# Two binder helices on a tautomerase family protein

The surface covered here is mostly helical: one long target helix rich in acidic side chains, the end of a second helix that offers an arginine, and the loops beside them. The target is a tautomerase family protein from *Pseudomonas nitroreducens*, and the binder is a 93-residue minibinder that lays two helices and a connecting loop across this surface. Nothing here was measured on real protein: the structures and the effects of the swaps all come from a structure prediction model.

Target sequence: MPTVRISLRKGKQPQYLHELADTVYDAMHEAFNVPEGDQFVMIHQHEPEEFIYNRGYLGGPRSDDFVLIAITIGRPRDAQTKQALYRHLNALLGERLGIASEDVMVQITSSEADDWSFGGGRMGVMTRPDAVSAS

Starting binder sequence: SKEYERLAERFAKGNRAYQRAAGNNDPSLPSVNSEEGNRIFLTFRRLTREYKRLRRKYKKSEDPEERRRLAEEMIPILKKLLKILREDYGIDV

In the starting model, helix 1 of the binder runs along the target's Gln13 to Glu19 and reaches Glu95 to Gly98. Its Tyr18 packs on target Gln15, and its Ala22 and Gly23 make backbone hydrogen bonds to target Gln13 and Lys12. Helix 2 brings a row of basic residues to the target's acids: binder Arg45 pairs with Asp22, Lys52 with Glu19 and Asp26, Arg53 with Glu36, and Arg56 with Asp26. Each candidate below is one swap, or a few together, made on the running best.

## Asn15His

Asn15His is predicted to leave binding to the target about unchanged, so the running best stays as it was. Asn15, on helix 1, only grazes target Glu19 and Arg96, and His15 keeps just the light touch on Glu19. Nearby, binder Tyr18 and Gln19 gain contacts with Glu19, while Arg16 loses its packing on Arg96 and Gly98. These gains and losses may roughly cancel.

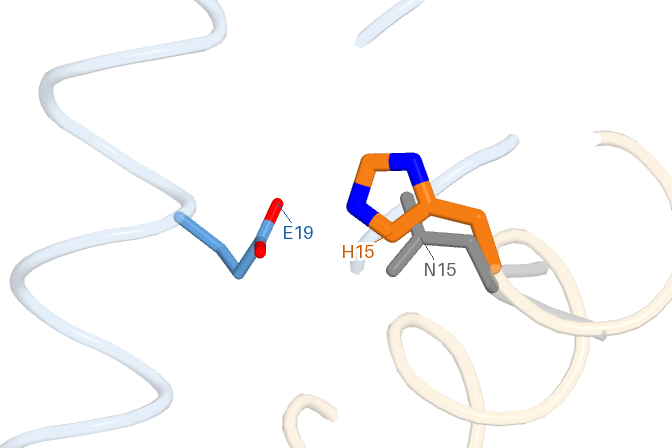
Close-up of Asn15His, with the old side chain in gray, the new one in orange and target Glu19 in blue; the old binder is laid onto the new pose. Here and below, any dashes link polar atoms that lie close in one sampled model; the text follows the consensus of the predictions, so the two can differ.

## Gly23Ile

In the model, Gly23Ile seems to hurt binding, and the swap is dropped. Gly23 sits near the end of helix 1, where its backbone hydrogen-bonds to target Lys12. With isoleucine the model finds no dependable placement, so the new contacts can't be read. A likely reason is size: glycine has no side chain, and isoleucine puts a bulky one where the backbone sits close to the target.

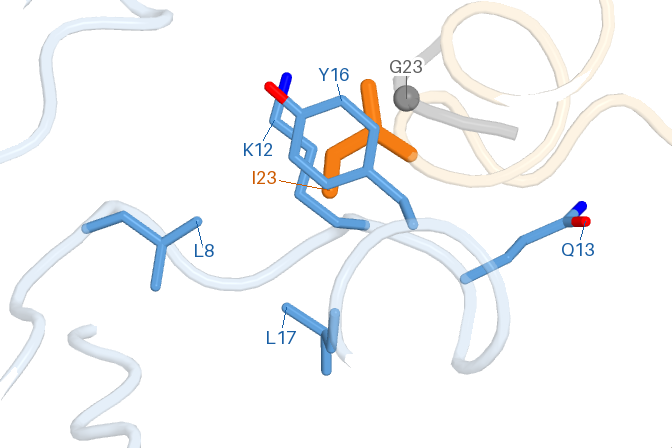
Close-up of Gly23Ile laid onto the earlier design's pose, with target Lys12, Gln13 and Tyr16 among the residues drawn.

## Asn25Phe/Arg45Asn

From what the model says, Asn25Phe/Arg45Asn likely diminishes binding, and the running best is kept. Asn25, in the loop after helix 1, hydrogen-bonds to target Gln13. Arg45, on helix 2, packs on His18 and forms a salt bridge with Asp22. The variant's pose is too uncertain to show what replaces these contacts. Asparagine carries no charge to pair with Asp22, which may contribute, but the two swaps can't be separated here.

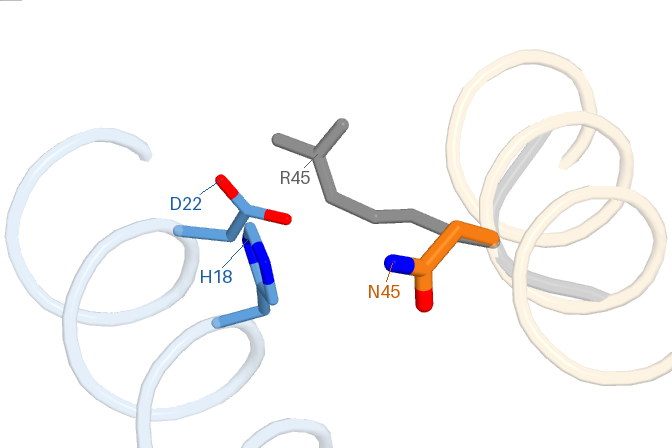
Close-up of Arg45Asn laid onto the earlier design's pose, with target His18 and Asp22.

## Arg56Asn

With the running best as the point of comparison, the predicted outcome for Arg56Asn is a loss, and it is not carried forward. Arg56, on helix 2, forms a salt bridge with target Asp26, hydrogen-bonds to His29 and packs on His29 and Glu30. The model can't place the asparagine version reliably. Asparagine is shorter and uncharged, so it probably can't stand in for arginine beside these acids.

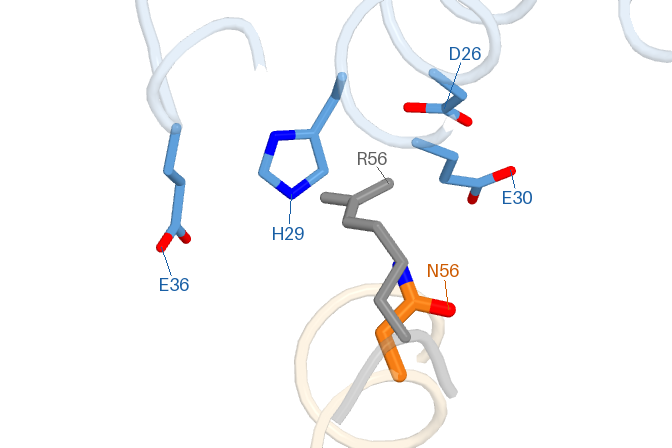
Close-up of Arg56Asn, with target Asp26, His29, Glu30 and Glu36.

## Asn24Lys

Asn24Lys is predicted to strengthen binding to the target, and it becomes the running best. Residue 24, on helix 1, has no steady contact with the target either before or after. Elsewhere, binder Arg20 loses its hydrogen bond to the backbone of target Gly98, and Arg55 no longer sits near the like-charged Arg96. The contacts don't explain the gain.

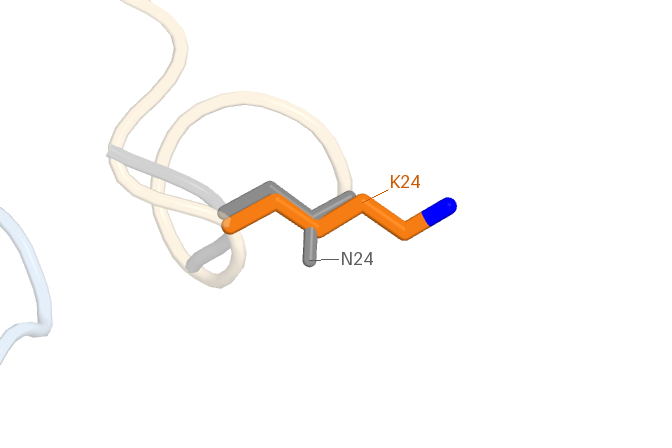
Close-up of Asn24Lys, where no target residue is close enough to be drawn.

## Lys52Phe

In the model, Lys52Phe seems to help binding by a large margin, and it joins Asn24Lys in the running best. Lys52, on helix 2, has salt bridges with target Glu19 and Asp26 but also crowds the positive charge of Arg96. Phe52 gives up both salt bridges and keeps the packing on Arg96. An aromatic ring can sit well against an arginine, and the swap removes a like charge, which together may outweigh the lost pairs.

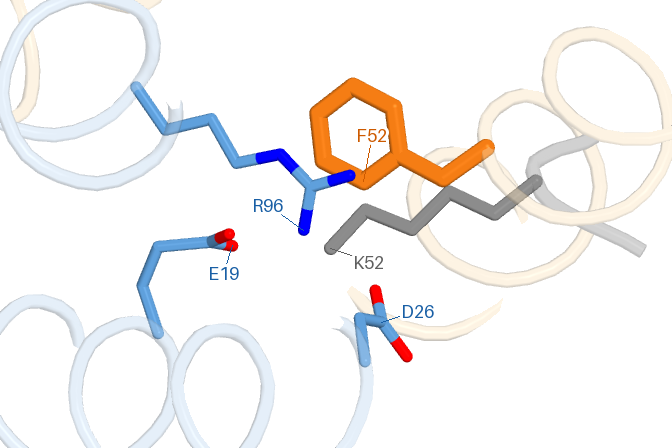
Close-up of Lys52Phe, with target Glu19, Asp26 and Arg96.

## Asn15Val/Tyr18Leu

From what the model says, Asn15Val/Tyr18Leu likely diminishes binding strongly, so it is set aside. Both residues are on helix 1. Val15 grazes target Arg96 just as Asn15 does, but Leu18 has no steady contact where Tyr18 packs on Gln15. Arg16 also loses its hydrogen bond to the backbone of Glu95, and Ala22 its packing on Gln15. Losing the aromatic ring at 18 is a plausible cause, though the pair was not tested apart.

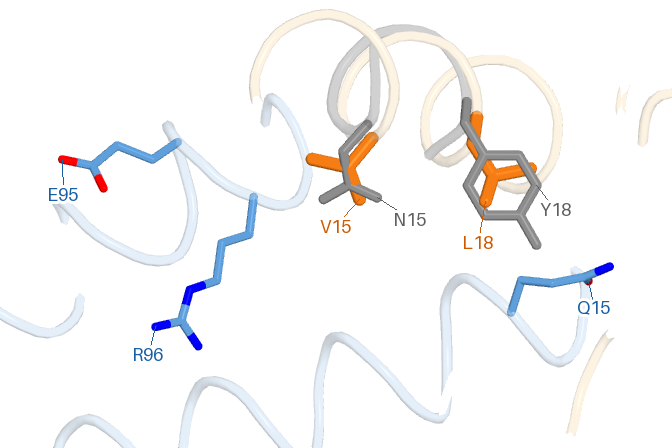
Close-up of Asn15Val/Tyr18Leu, with target Gln15, Glu95 and Arg96.

## Phe41Arg/Arg53Ile

Against the running best, the predicted outcome for Phe41Arg/Arg53Ile is a wash, and the running best stands. On helix 2, Phe41 packs on target Gln15 and His18. Arg41 packs on Pro14 and Gln15 and hydrogen-bonds to His18, so one set of contacts replaces another. Residue 53 only brushes Glu36, as arginine or as isoleucine. The long, polar arginine appears able to cover much the same patch as the ring.

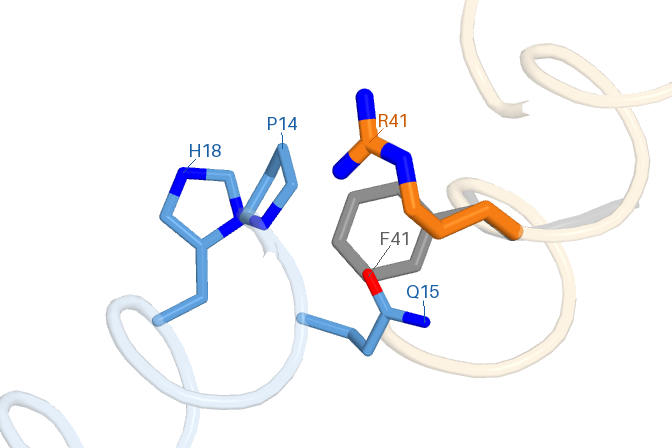
Close-up of Phe41Arg, with target Pro14, Gln15 and His18.

## Arg45Gln/Thr48Phe

Arg45Gln/Thr48Phe is predicted to weaken binding to the target severely, and it is not kept. Both positions are on helix 2: Arg45 packs on target His18 and pairs with Asp22, while Thr48 lightly touches Glu19. No trustworthy pose emerges for the variant. Glutamine is polar but uncharged, so the salt bridge to Asp22 is probably lost; the part played by Phe48 is unclear.

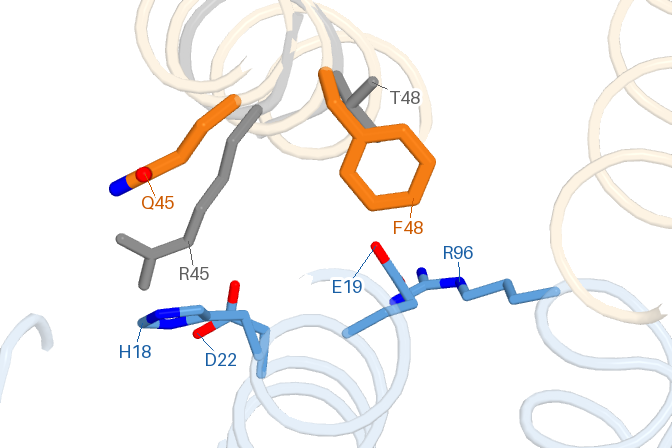
Close-up of Arg45Gln/Thr48Phe laid onto the earlier design's pose, with target His18, Glu19, Asp22 and Arg96.

## Arg45Gly/Thr48Ile

In the model, Arg45Gly/Thr48Ile seems to hurt binding badly, and the running best is unchanged. Gly45 has no steady contact with the target, so the packing on His18 and the salt bridge with Asp22 both go. Ile48 grazes Glu19 much as Thr48 does. That points to the missing arginine side chain, though the paired swap can't prove it.

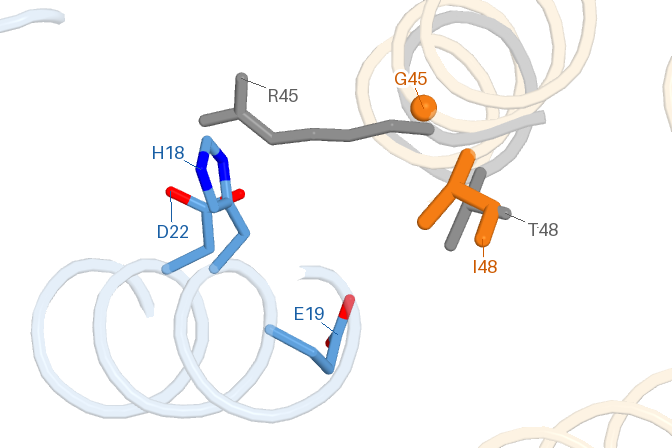
Close-up of Arg45Gly/Thr48Ile, with target His18, Glu19 and Asp22.

## Arg49Gln

From what the model says, Arg49Gln likely diminishes binding, so arginine stays. Arg49, in the middle of helix 2, packs on target Asp22 and forms salt bridges with Asp22 and Asp26, despite lying near the like-charged Arg96. Gln49 keeps only a hydrogen bond to Asp22. Without a positive charge, it probably answers the two acids less well.

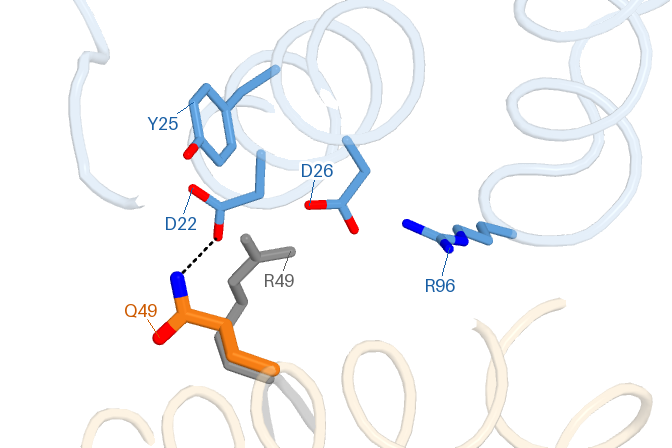
Close-up of Arg49Gln, with target Asp22, Tyr25, Asp26 and Arg96.

## Arg49Tyr

Set against the running best, Arg49Tyr comes out as a large predicted loss and is not carried forward. Tyr49 hydrogen-bonds to target Glu36 instead of pairing with Asp22 and Asp26. Binder Arg45 gains a hydrogen bond to His18, but that doesn't make up the difference. The likely reason is again the lost positive charge, here with no contact left to either aspartate.

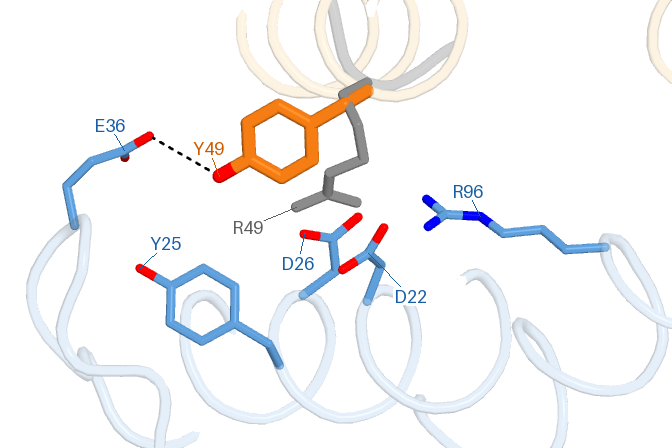
Close-up of Arg49Tyr, with target Asp22, Tyr25, Asp26, Glu36 and Arg96.

## Arg45Ala

Arg45Ala is predicted to weaken binding to the target greatly, and the running best keeps its arginine. Ala45 barely reaches target His18 and has nothing to offer Asp22. As a lone swap, this one isolates the position: removing the long, charged side chain is enough for a large predicted loss.

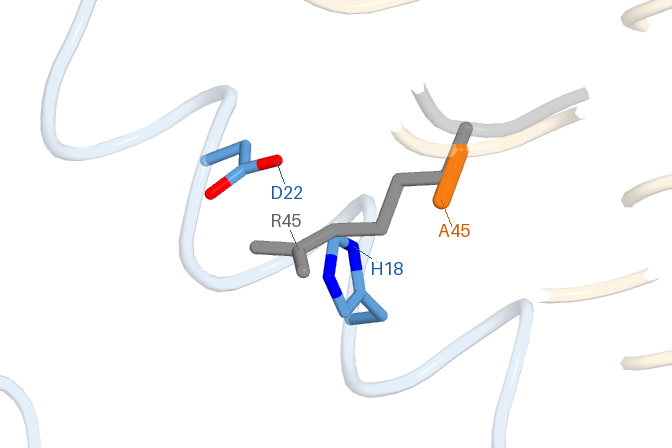
Close-up of Arg45Ala, with target His18 and Asp22.

## Arg16Glu/Arg20Gln

In the model, Arg16Glu/Arg20Gln seems to hurt binding, and both arginines remain. On helix 1, Arg16 hydrogen-bonds to the backbone of target Glu95 and packs on Gly98, and Arg20 also packs on Gly98. Glu16 and Gln20 keep the packing, but the hydrogen bond is gone. A new negative charge close to Glu95 may be unwelcome, though Gln20 could share the blame.

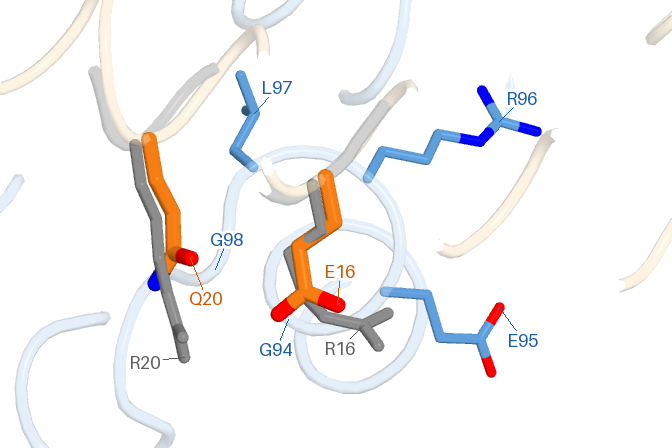
Close-up of Arg16Glu/Arg20Gln, with target Gly94, Glu95, Arg96, Leu97 and Gly98.

## Tyr18Phe

From what the model says, Tyr18Phe likely has almost no effect on binding, and the running best stays put. Phe18 packs on target Gln15 just as Tyr18 does. Around it, Ala22 shifts its packing from Gln15 to Tyr16, Val32 gains Gln15, and Arg20 loses Gly98. The ring appears to matter here more than the hydroxyl.

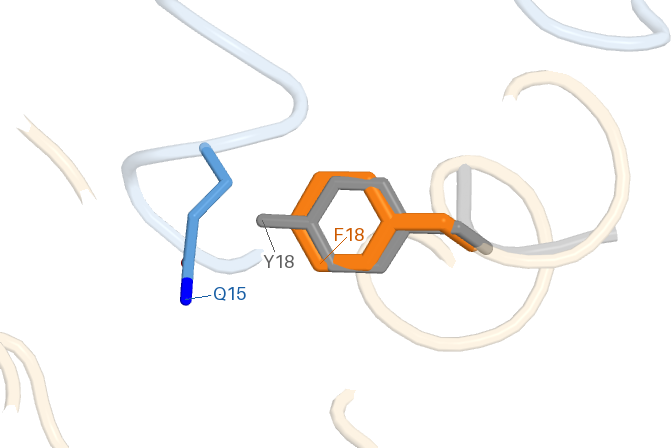
Close-up of Tyr18Phe, with target Gln15.

## Ala22Glu

Compared with the running best, Ala22Glu is predicted to be a heavy loss, and it is rejected. Ala22, on helix 1, shares a backbone-to-backbone hydrogen bond with target Gln13 and packs on Gln15. With glutamate, the model reaches no pose worth reading. A larger, charged side chain probably doesn't fit where the two backbones come this close.

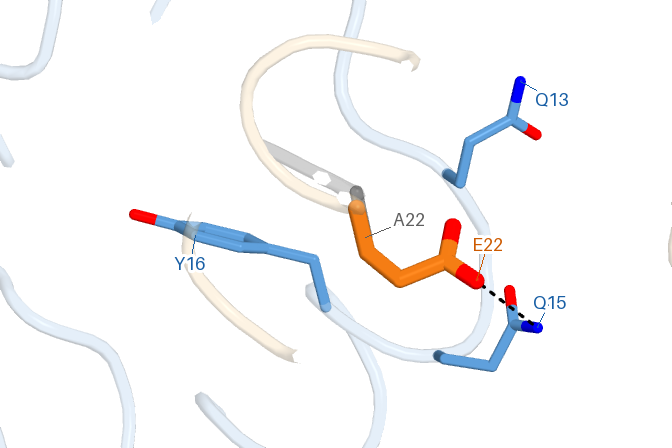
Close-up of Ala22Glu, with target Gln13, Gln15 and Tyr16.

## Arg16Ser

Arg16Ser is predicted to leave binding to the target nearly unchanged, so the running best is retained. Ser16 only skims target Glu95 and Arg96, losing the hydrogen bond to the Glu95 backbone and the packing on Gly98. Binder Arg53 gains packing on Glu36. Small, neutral serine seems tolerable here, which suggests that the Arg16 contacts add little.

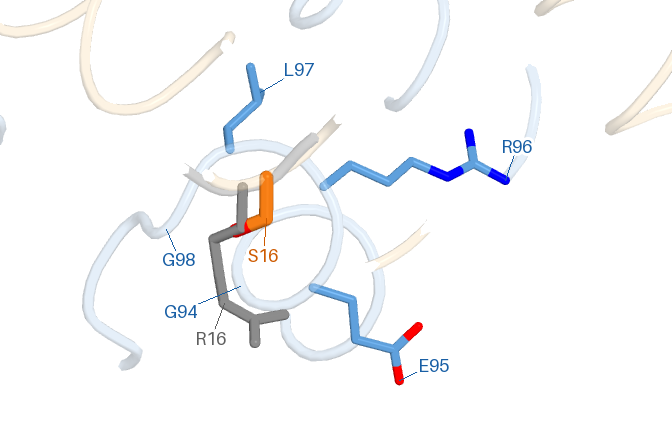
Close-up of Arg16Ser, with target Gly94, Glu95, Arg96, Leu97 and Gly98.

## Asn15Phe/Arg20Lys

In the model, Asn15Phe/Arg20Lys seems to help binding, and the pair enters the running best. Asn15 merely grazes target Arg96, whereas Phe15 packs on both Glu19 and Arg96. Lys20 keeps both the positive charge and the packing on Gly98. The new aromatic contact with Arg96 is the more visible change, but the two swaps were not tried separately.

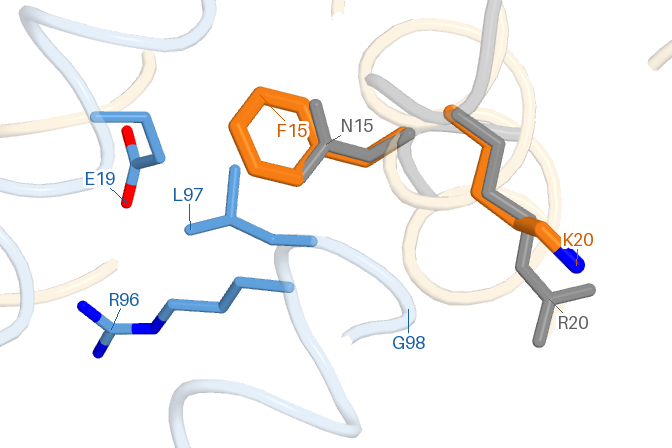
Close-up of Asn15Phe/Arg20Lys, with target Glu19, Arg96, Leu97 and Gly98.

## Leu29Pro

From what the model says, Leu29Pro likely diminishes binding sharply, and leucine stays. Leu29, in the loop between the helices, only lightly touches target Gln13 and Gln15, and the proline version has no pose the model trusts. Such slight contacts don't account for so large a loss. Proline restricts the backbone, so a disturbed loop is one possibility.

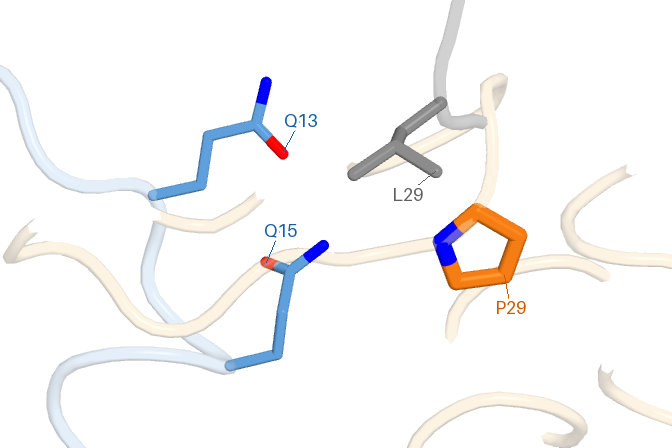
Close-up of Leu29Pro laid onto the earlier design's pose, with target Gln13 and Gln15.

## The final design

The overall best is the candidate carrying Asn15Phe, Arg20Lys, Asn24Lys and Lys52Phe, predicted to bind far better than the starting design.

Final binder sequence: SKEYERLAERFAKGFRAYQKAAGKNDPSLPSVNSEEGNRIFLTFRRLTREYFRLRRKYKKSEDPEERRRLAEEMIPILKKLLKILREDYGIDV

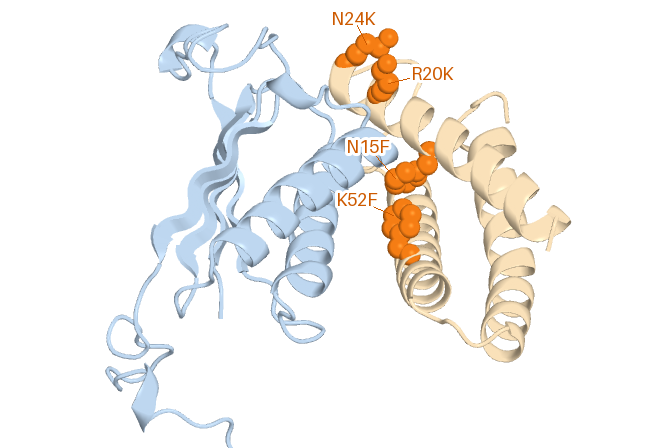
The whole final complex, with the target in pale blue, the binder in pale orange and the side chains that differ from the start as orange spheres.

## What this target wants from a binder

The predictions favor arginines on helix 2 facing the target's acidic helix. Arg45 answers Asp22, Arg49 answers Asp22 and Asp26, and Arg56 answers Asp26 and, in the final model, Glu30. No replacement tried at these positions is predicted to help, and Arg45Ala, Arg49Gln, Arg49Tyr and Arg56Asn each do harm alone.

Next to target Arg96, the predictions favor an aromatic side chain over a positive one. Phe52 shows this by itself; Phe15 fits the same idea but arrived with Lys20. At position 18, a ring over target Gln15 serves well with or without its hydroxyl, while leucine looks risky, a reading clouded by the valine that came with it.

Where helix 1 meets target Lys12 and Gln13, keep residues small: Ala22 and Gly23 let the backbones approach, and Glu22 and Ile23 are both predicted to hurt. Avoid proline at position 29.

Other positions look more forgiving. Serine is tolerated at 16, though glutamate there, paired with Gln20, is not favored. Arg41 together with Ile53 costs little. Lys24 is favored for reasons the contacts don't reveal, a reminder that a useful position need not touch the target.